A lone tyrosine is the only aromatic residue in this site on 2-hydroxy-3-oxopropionate reductase from Oscillibacter sp. The rest of the site mixes greasy side chains, charged and polar ones, and a loop rich in alanine. The starting binder is a 63-residue miniprotein with three helices.

Target sequence: MCGGDKDIFDIIRPYLEMMGKTVTYMGGSGCGSTAKLANNIMVGIHLIAMGEAFAFAKKAGLDPATLFEAIGHGAAQSTVMDIKMPKILERDFSAAARIAVHLKDIDNALDMAQKLEVDLPITQLVKEQMDYMKDNGMINEDQCALVKYYENSMDVEVK

Starting binder: MDYDNMTAEELIAYFLAEADKKGASDRLLRLDFNDLLQSADSGEDWDDLVEIAQGIFERRVSQ

Here is the predicted structure of the unmutated complex.
């Protein structure tokens, strides 16, 4: 235990630094910090933007893998797309980050927006699509399963 | 194998170390575990977190 703790910390340090020192200095896990809510807003919007664009392109006759390669290194690039498009193309919706858990953060962001008397219209769309996944029994799949909202509405599969 | 005395960070570090021993640690593996760490921070159930971590490891390392 004691002899291994330093080695474990050294292994995880790069990942903690990538997430930023804000987790350590802003009160950490479970605090519901504004920075965490802002991050989860951004991730949610990236997911539905990607799902909409790729389902639309597939409906229009484009190959999703070709599109991913074509736009994945430009202004449309995101870490979300880098992680999730390969999984979507393989139809691998096994969880790394469940929709159910992300929805809690989206609800918390919308609750804070109400208390601050501001509107989050794009986040509201994210919530509606996550509620669709919940109502259809897919809430325990990975976040990338949100693509299925657009796939079902457009009658295509992004593969 | 006794995960009950670990934090989420220690659990993830354990699986990353095991992946490194097998030469299987790469960018996508680390990003999957980053997603899992964010889920733990958002209150993912401990038993589910362990199961997901095992699943990420098995899918990435058994390739």
């Amino acid at each position: 235990m004691c002899g291994g703790d330093k080695d474990i910390f050294d292994i995880i340090r790069p990942y903690l630094e990538m997430m930023g020192k804000t987790v350590t200095y802003m009160g950490g896990s479970g605090c519901g910090s504004t920075a965490k809510l802002a991050n989860n807003i951004m991730v949610g919007i990236h997911l539905i933007a990607m799902g909409e664009a790729f389902a639309f392109a597939k409906k229009a006759g484009l190959d999703p893998a070709t599109l991913f390669e074509a736009i994945g290194h430009g202004a449309a690039q995101s870490t979300v797309m880098d992680i999730k498009m390969p999984k979507i193309l393989e139809r691998d919706f096994s969880a790394a980050a469940r929709i159910a858990v992300h929805l809690k953060d989206i609800d918390n962001a919308l609750d804070m927006a109400q208390k601050l008397e501001v509107d989050l219209p794009i986040t509201q769309l994210v919530k509606e699509q996550m509620d669709y996944m919940k109502d259809n029994g897919m809430i325990n799949e990975d976040q990338c399963a949100l693509v299925k909202y657009y796939e079902n509405s457009m009658d295509v599969e992004v593969k | 194998m006794d995960y009950d005395n670990m934090t989420a960070e220690e659990l993830i570090a354990y699986f990353l170390a095991e992946a490194d021993k097998k030469g299987a640690s790469d960018r996508l593996l680390r990003l999957d575990f980053n997603d899992l760490l964010q889920s733990a921070d958002s209150g993912e159930d401990w038993d589910d977190l362990v199961e997901i971590a095992q699943g990420i490891f098995e899918r990435r390392v058994s390739q």

Every structure here, like every gain or loss in binding, is a computational estimate rather than a measurement. Each trial changes the template, meaning the best design up to that point.

## Trial 1: positions 16, 17 and 44

Which way is affinity predicted to move with leucine 16 to alanine, alanine 17 to tryptophan and glutamate 44 to glutamine?

Downward, and the template stays. In the template, binder Leu16 rests against target Tyr15, Ala17 grazes target Ile11, and Glu44 forms a salt bridge with target Arg98. The variant has no reliable pose. Lost packing, added bulk or the missing charge could each be responsible.

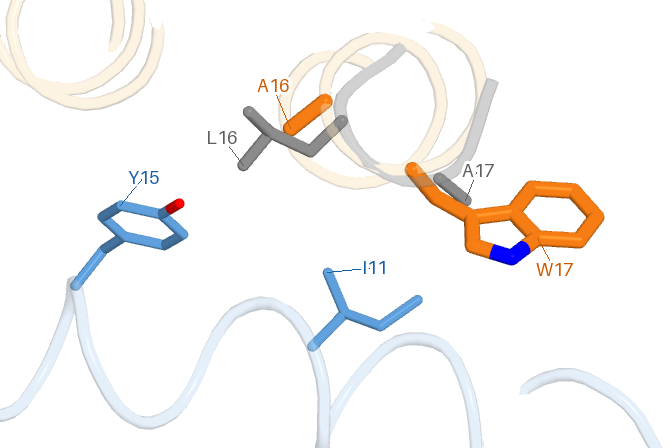
Alanine 17 to tryptophan and leucine 16 to alanine, laid onto the template's pose near Ile11 and Tyr15, with old side chains gray, new ones orange and target residues blue. In every panel, a dashed line is a polar contact in that particular model; the text counts only contacts that most of the models share.

## Trial 2: positions 17, 32 and 42

Would alanine 17 to serine, aspartate 32 to glutamate and serine 42 to asparagine hurt binding?

No, they are predicted to help, and all three are kept. Binder Asn42 gives up serine's hydrogen bonds to target Lys36 and Asp105, instead lying against Lys36 and bonding to target Asn40. Amides pair well, since each can both donate and accept. Glu32 preserves the salt bridge to target Lys87, and Ser17 still only brushes target Ile11. No single change can claim the gain.

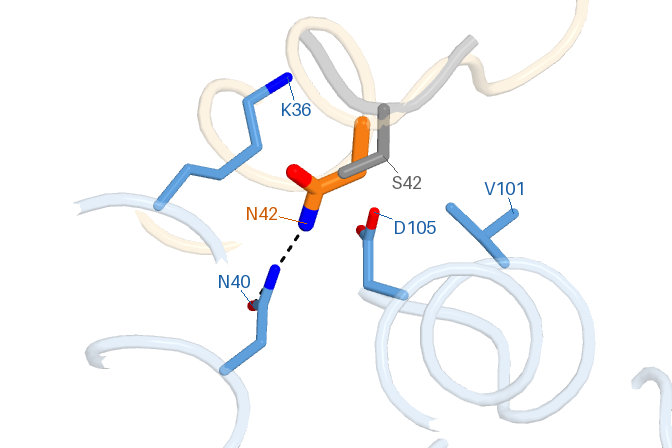
Serine 42 to asparagine, with target Lys36, Asn40, Val101 and Asp105.

## Trial 3: positions 28 and 48

Is the variant with leucine 28 to glutamine and aspartate 48 to asparagine a stronger binder than the template?

Yes, stronger in the prediction, so it becomes the template. Binder Leu28 hardly reaches target Asp82, whereas Gln28 hydrogen-bonds to the backbone of target Ile83 and nestles against Pro86. That bond, impossible for a leucine side chain, is a plausible source of the gain. Position 48 stays in faint contact with target Arg98, and binder Glu32 slips off target Ala96.

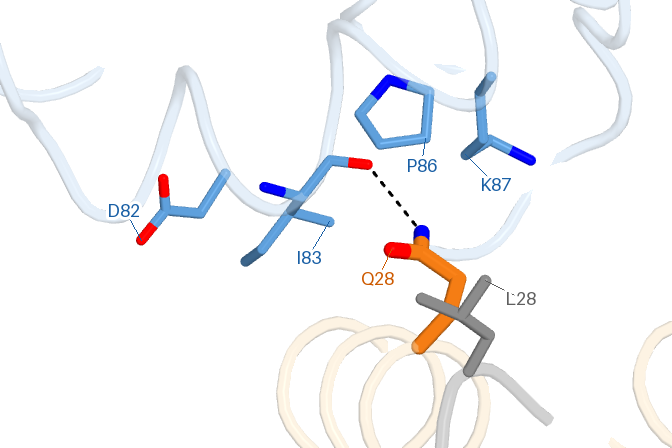
Leucine 28 to glutamine, with target Asp82, Ile83, Pro86 and Lys87.

## Trial 4: positions 31 and 60

In which direction do leucine 31 to tyrosine and arginine 60 to lysine shift predicted affinity?

Sharply downward, with no dependable pose. The template's Leu31 lies against target Asp82 and Ile83, where a tyrosine ring may not fit. Its Arg60 pairs with target Glu90, and lysine keeps the charge but offers less reach and fewer hydrogen bonds.

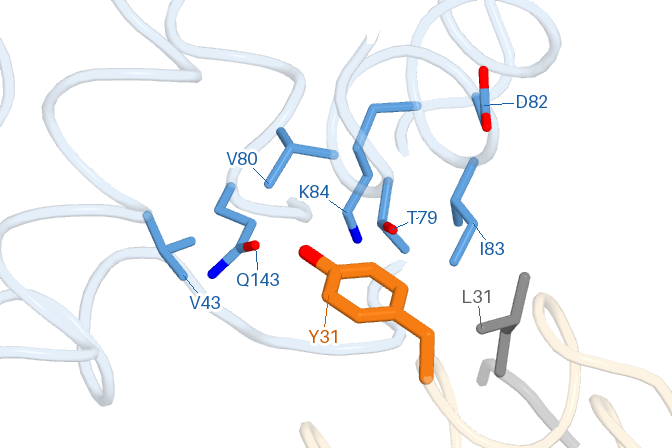
Leucine 31 to tyrosine, with target residues including Asp82, Ile83 and Lys84.

## Trial 5: positions 27, 31 and 44

Would binding suffer from arginine 27 to tyrosine, leucine 31 to valine and glutamate 44 to methionine?

Yes, it is predicted to suffer badly, and the binder finds no clear placement. Neutral side chains cannot make the salt bridges from binder Arg27 to target Asp82 or from Glu44 to target Arg98. Valine may also be too short to cover target Ile83 as leucine does.

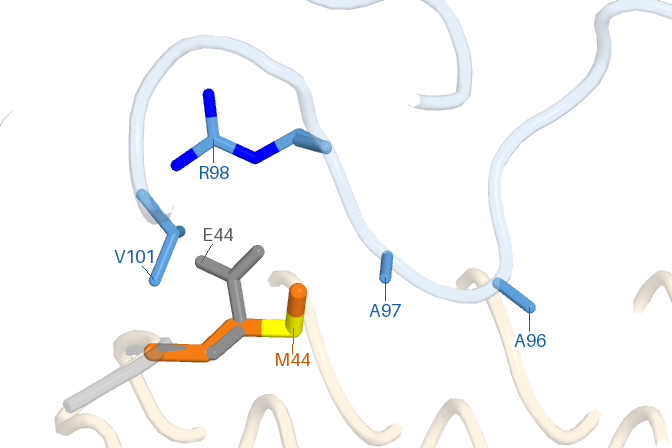
Glutamate 44 to methionine, laid onto the template's pose near target Ala96, Ala97, Arg98 and Val101.

## Trial 6: positions 42 and 52

Do asparagine 42 to phenylalanine and isoleucine 52 to phenylalanine make a stronger binder?

No, the prediction is far weaker, and the pose is uncertain. A phenyl ring cannot replace the hydrogen bond from binder Asn42 to target Asn40. Ile52 sits against target Ala95 and Ala96, a shallow surface that may suit its compact shape better than a rigid ring.

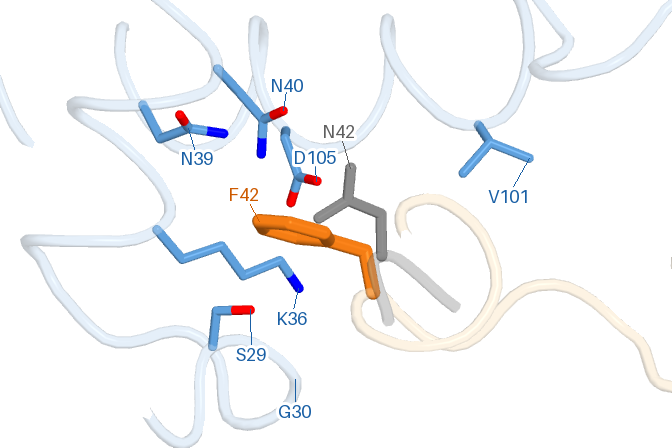
Asparagine 42 to phenylalanine, laid onto the template's pose among target residues including Lys36, Asn40 and Asp105.

## Trial 7: positions 12 and 35

Where does computed affinity go with isoleucine 12 to valine and aspartate 35 to glutamate?

Far down. Binder Val12 loses isoleucine's contact with target Met19. Glu35 keeps the salt bridge to target Lys84 but leaves Ala96, and binder Glu32 parts from target Lys87. The longer acid may unsettle this stretch of helix, and a new hydrogen bond from binder Asn42 to target Asp105 does not make up the loss.

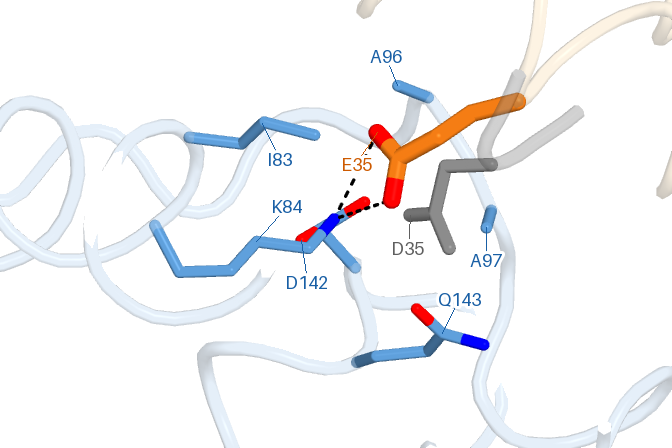
Aspartate 35 to glutamate, with target residues including Ile83, Lys84, Ala96 and Asp142.

## Trial 8: positions 17, 26 and 34

Would serine 17 to alanine, aspartate 26 to serine and asparagine 34 to alanine weaken the binder's hold?

No, they should help, by prediction, and all are carried forward. Binder Ala34 settles against target Tyr15, a fitting partner for a methyl group, where asparagine only skims target Thr22. Position 17 leaves Tyr15, and position 26 has no lasting target contact either way. The pose shifts, shedding the first helix's contacts with target Tyr15, Leu16 and Met19, so the contacts only partly explain the gain.

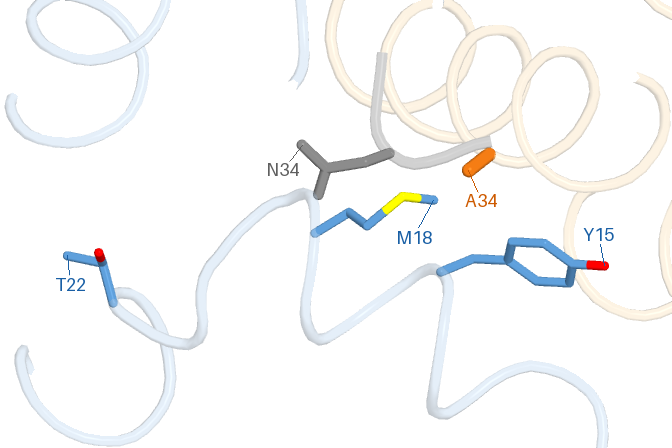
Asparagine 34 to alanine, with target Tyr15, Met18 and Thr22.

## Trial 9: positions 9, 32 and 42

Does the variant with glutamate 9 to asparagine, glutamate 32 to valine and asparagine 42 to threonine bind more strongly?

No, it is modelled as much weaker, without a trustworthy pose. Binder Glu9 only grazes target Ile12, so the other changes are likelier causes. Valine cannot form Glu32's salt bridge with target Lys87, and threonine may fall short of target Asn40. Both also branch close to the backbone, which helices tend to dislike.

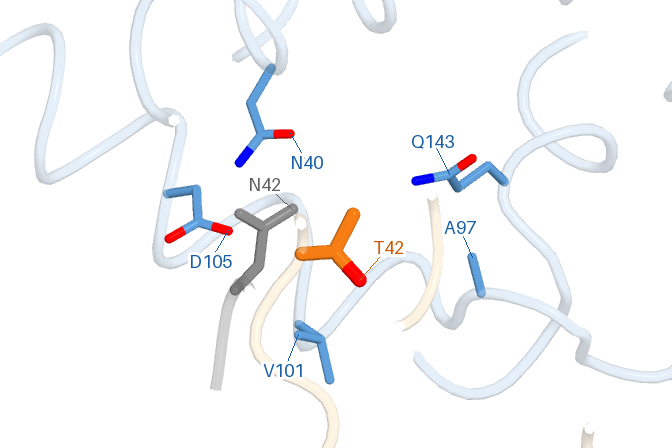
Asparagine 42 to threonine, with target residues including Asn40, Val101 and Asp105.

## Trial 10: positions 27, 35 and 41

Which way do arginine 27 to alanine, aspartate 35 to glutamate and aspartate 41 to alanine push predicted affinity?

Steeply down. The alanines remove the salt bridges from binder Arg27 to target Asp82 and from Asp41 to target Lys36. As in trial 7, Glu35 holds target Lys84 but loses Ala96, and binder Glu32 no longer rests against target Lys87. The repetition suggests that aspartate's length fits better, though this change is never tested alone.

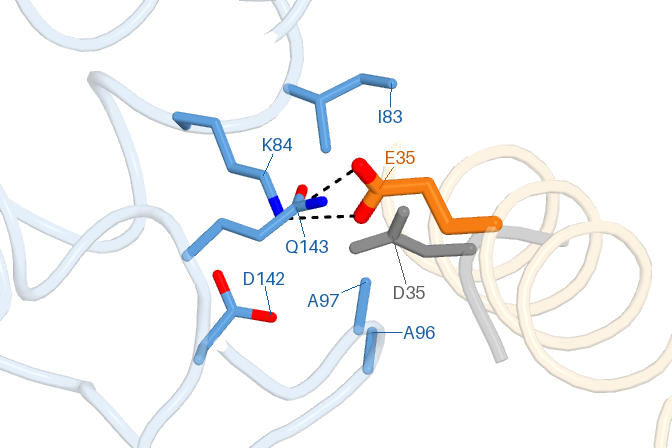
Aspartate 35 to glutamate, with target residues including Ile83, Lys84, Ala96 and Ala97.

## Trial 11: positions 39, 44 and 56

Would serine 39 to glutamate, glutamate 44 to arginine and isoleucine 56 to lysine hurt binding?

Yes, the predicted harm is large, and no convincing pose emerges. Binder Ser39 and Ile56 lie against target Ala97 and Ala96 respectively, whose methyl side chains offer a charge nothing to pair with. Arginine at position 44 would face target Arg98, probably turning attraction into repulsion.

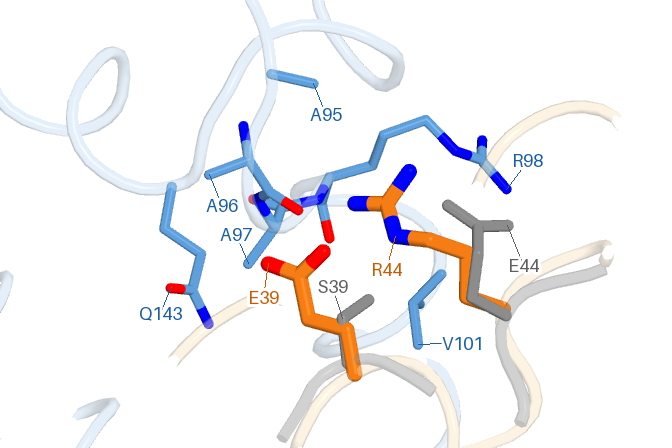
Glutamate 44 to arginine and serine 39 to glutamate, laid onto the template's pose near target Ala96, Ala97 and Arg98.

## Trial 12: positions 28, 32 and 36

Is binding stronger with glutamine 28 to phenylalanine, glutamate 32 to glutamine and leucine 36 to tyrosine?

No, it is expected to be far weaker, and the placement is unresolved. Phenylalanine cannot make binder Gln28's hydrogen bond to the backbone of target Ile83. Gln32 keeps glutamate's shape but lacks the charge that attracts target Lys87. Tyrosine adds bulk where Leu36 just reaches target Ala96.

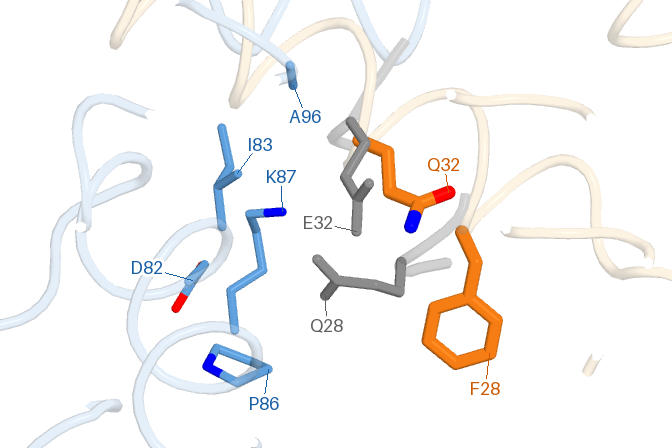
Glutamine 28 to phenylalanine and glutamate 32 to glutamine, laid onto the template's pose near target Ile83, Pro86 and Lys87.

## Trial 13: positions 32, 42 and 52

How does predicted affinity respond to glutamate 32 to tryptophan, asparagine 42 to phenylalanine and isoleucine 52 to tryptophan?

It drops heavily, and the binder cannot be placed with confidence. Rings replace the binder's polar links to target Lys87 and Asn40, while Trp52 may crowd target Ala95, Ala96 and Arg98, which isoleucine lies against. Extra hydrophobic bulk seems a poor substitute for matched chemistry and shape.

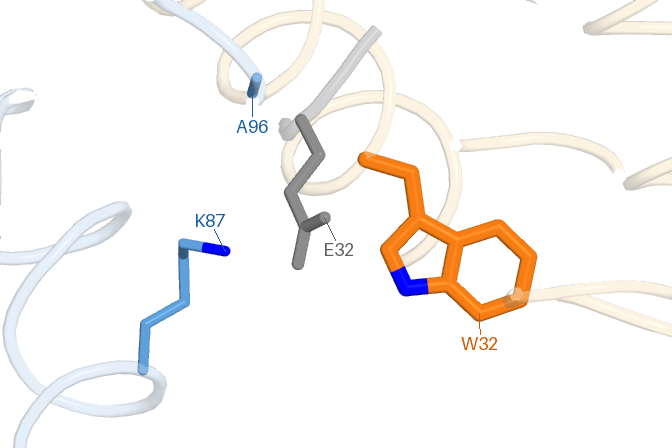
Glutamate 32 to tryptophan, laid onto the template's pose near target Lys87 and Ala96.

## Trial 14: positions 31, 32 and 52

Would leucine 31 to tryptophan, glutamate 32 to tryptophan and isoleucine 52 to glutamate harm binding?

Yes, severely in the prediction, with no settled pose. Binder Leu31 fits against target Met18 and Ile83, where tryptophan may be too large. Position 32 again loses its charge, and Glu52 brings an acid to the target's nonpolar Ala95 and Ala96, although Arg98 is nearby.

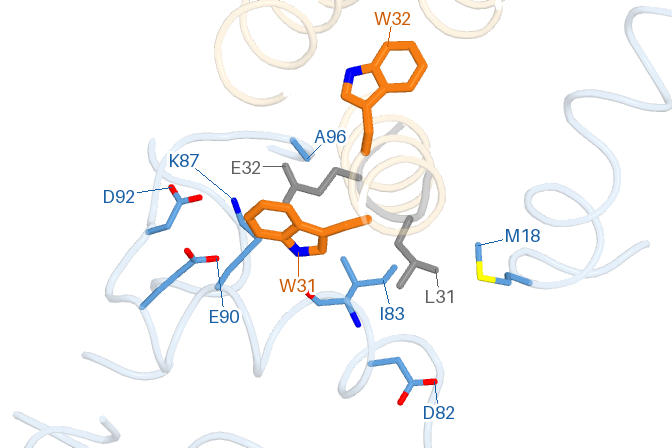
Leucine 31 and glutamate 32 each changed to tryptophan, laid onto the template's pose near target Met18, Ile83 and Lys87.

## Trial 15: positions 17, 33 and 49

Do alanine 17 to serine, phenylalanine 33 to methionine and leucine 49 to valine give a stronger binder?

Yes, a stronger one is predicted, and it becomes the template. Binder Ser17 gains only a light touch on target Ile8 and Ile11, and positions 33 and 49 make no persistent target contact before or after. The contacts do not explain the result. Improved designs have now swapped alanine and serine in both directions at position 17, so neither is clearly preferred.

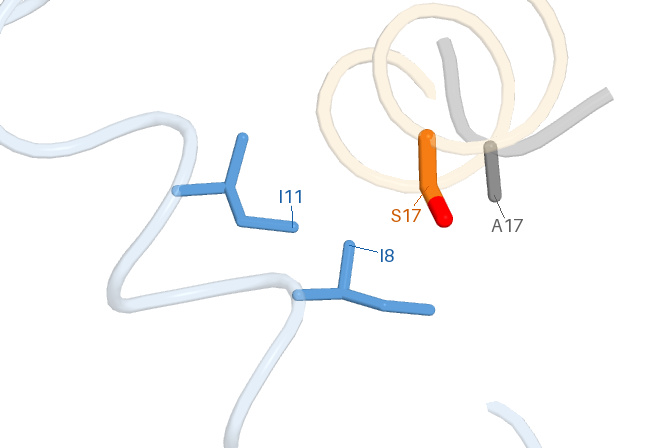
Alanine 17 to serine, with target Ile8 and Ile11.

## Trial 16: positions 36 and 60

In which direction do leucine 36 to valine and arginine 60 to glutamine move computed affinity?

A long way down, and the pose shifts. Binder Val36 makes fuller contact with target Ala96 than leucine does, but Gln60 loses arginine's salt bridges to target Glu90 and Asp92. Those pairings probably outweigh the cost of sitting near target Lys87. Since lysine also appears in a weaker variant, positive charge alone may not suffice.

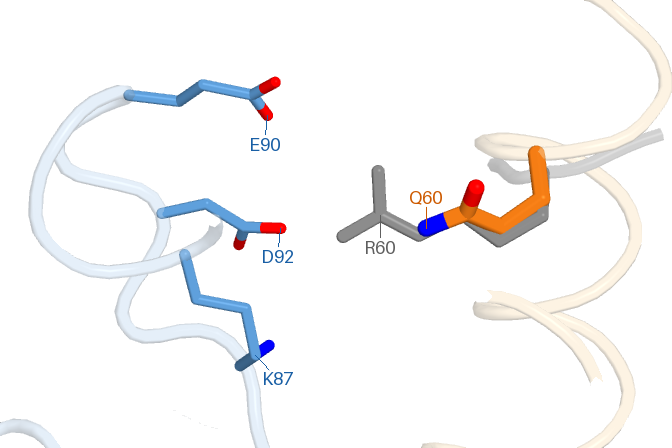
Arginine 60 to glutamine, with target Lys87, Glu90 and Asp92.

## Trial 17: positions 25, 44 and 59

Would serine 25 to glutamate, glutamate 44 to aspartate and arginine 59 to histidine hurt binding?

Yes, they are predicted to hurt, and the template stands. Binder Asp44 keeps both the salt bridge to target Arg98 and the contact with Val101, while position 25 stays clear of the target. The likeliest cause is His59. Shorter and mostly neutral, it loses arginine's salt bridge to target Asp92 and hydrogen bond to Ser94, and only skims Glu90 and Asp92.

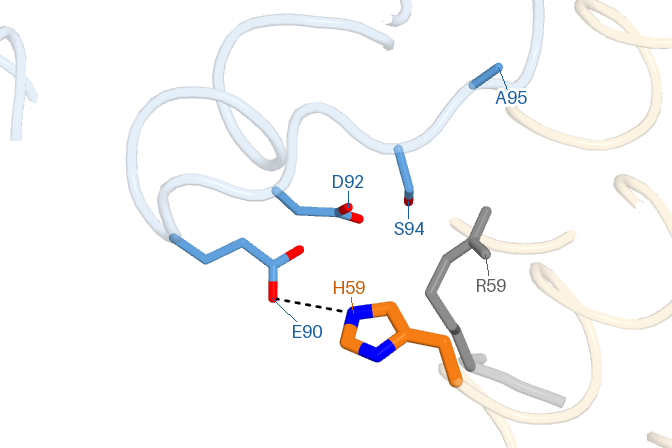
Arginine 59 to histidine, with target Glu90, Asp92, Ser94 and Ala95.

## What the target wants

The best design overall comes from trial 15, and it is predicted to bind far better than the start, with a confidently modelled interface. It carries Ser17, Ser26, Gln28, Glu32, Met33, Ala34, Asn42, Asn48 and Val49 in place of the original residues.

Final binder: MDYDNMTAEELIAYFLSEADKKGASSRQLRLEMADLLQSADNGEDWDNVVEIAQGIFERRVSQ

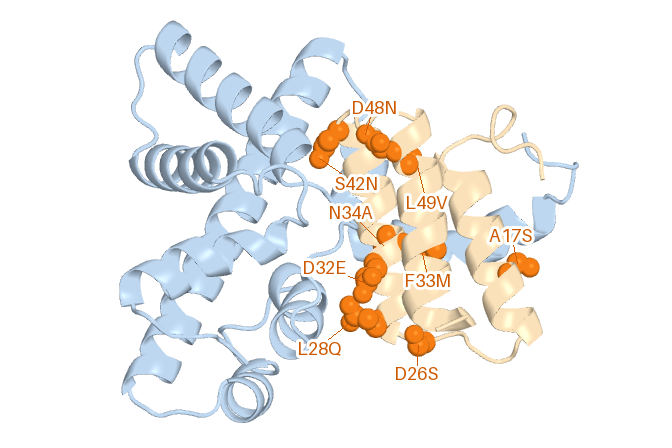
The final complex, with the target pale blue, the binder pale orange and side chains that differ from the start as orange spheres.

The predictions favor an interface carried mainly by the binder's second and third helices, though grouped changes make each position's role an inference. Charges should be complementary: binder Arg27 meets target Asp82, Asp35 meets target Lys84, Glu44 meets target Arg98, and Arg59 and Arg60 meet the target's acidic patch of Glu90 and Asp92. An acid is also favored at binder position 32, although in the final model it rests against target Lys87 without a salt bridge.

Amides suit binder positions 28 and 42, bonding to the target's Ile83 backbone and Asn40. Medium aliphatic side chains suit the nonpolar spots, with binder Leu31 on target Ile83, Leu37 on target Leu16, and Ile52 and Ile56 over the target's alanine loop. Small residues fit there too, with binder Ser39 against target Ala97, and elsewhere Ala13 against target Ile8 and Ile12.

The predictions disfavor aromatic rings at binder positions 28, 31, 32, 42 and 52, a longer acid at 35, new charges against the alanine loop, and neutralizing or reversing the charges that pair with the target.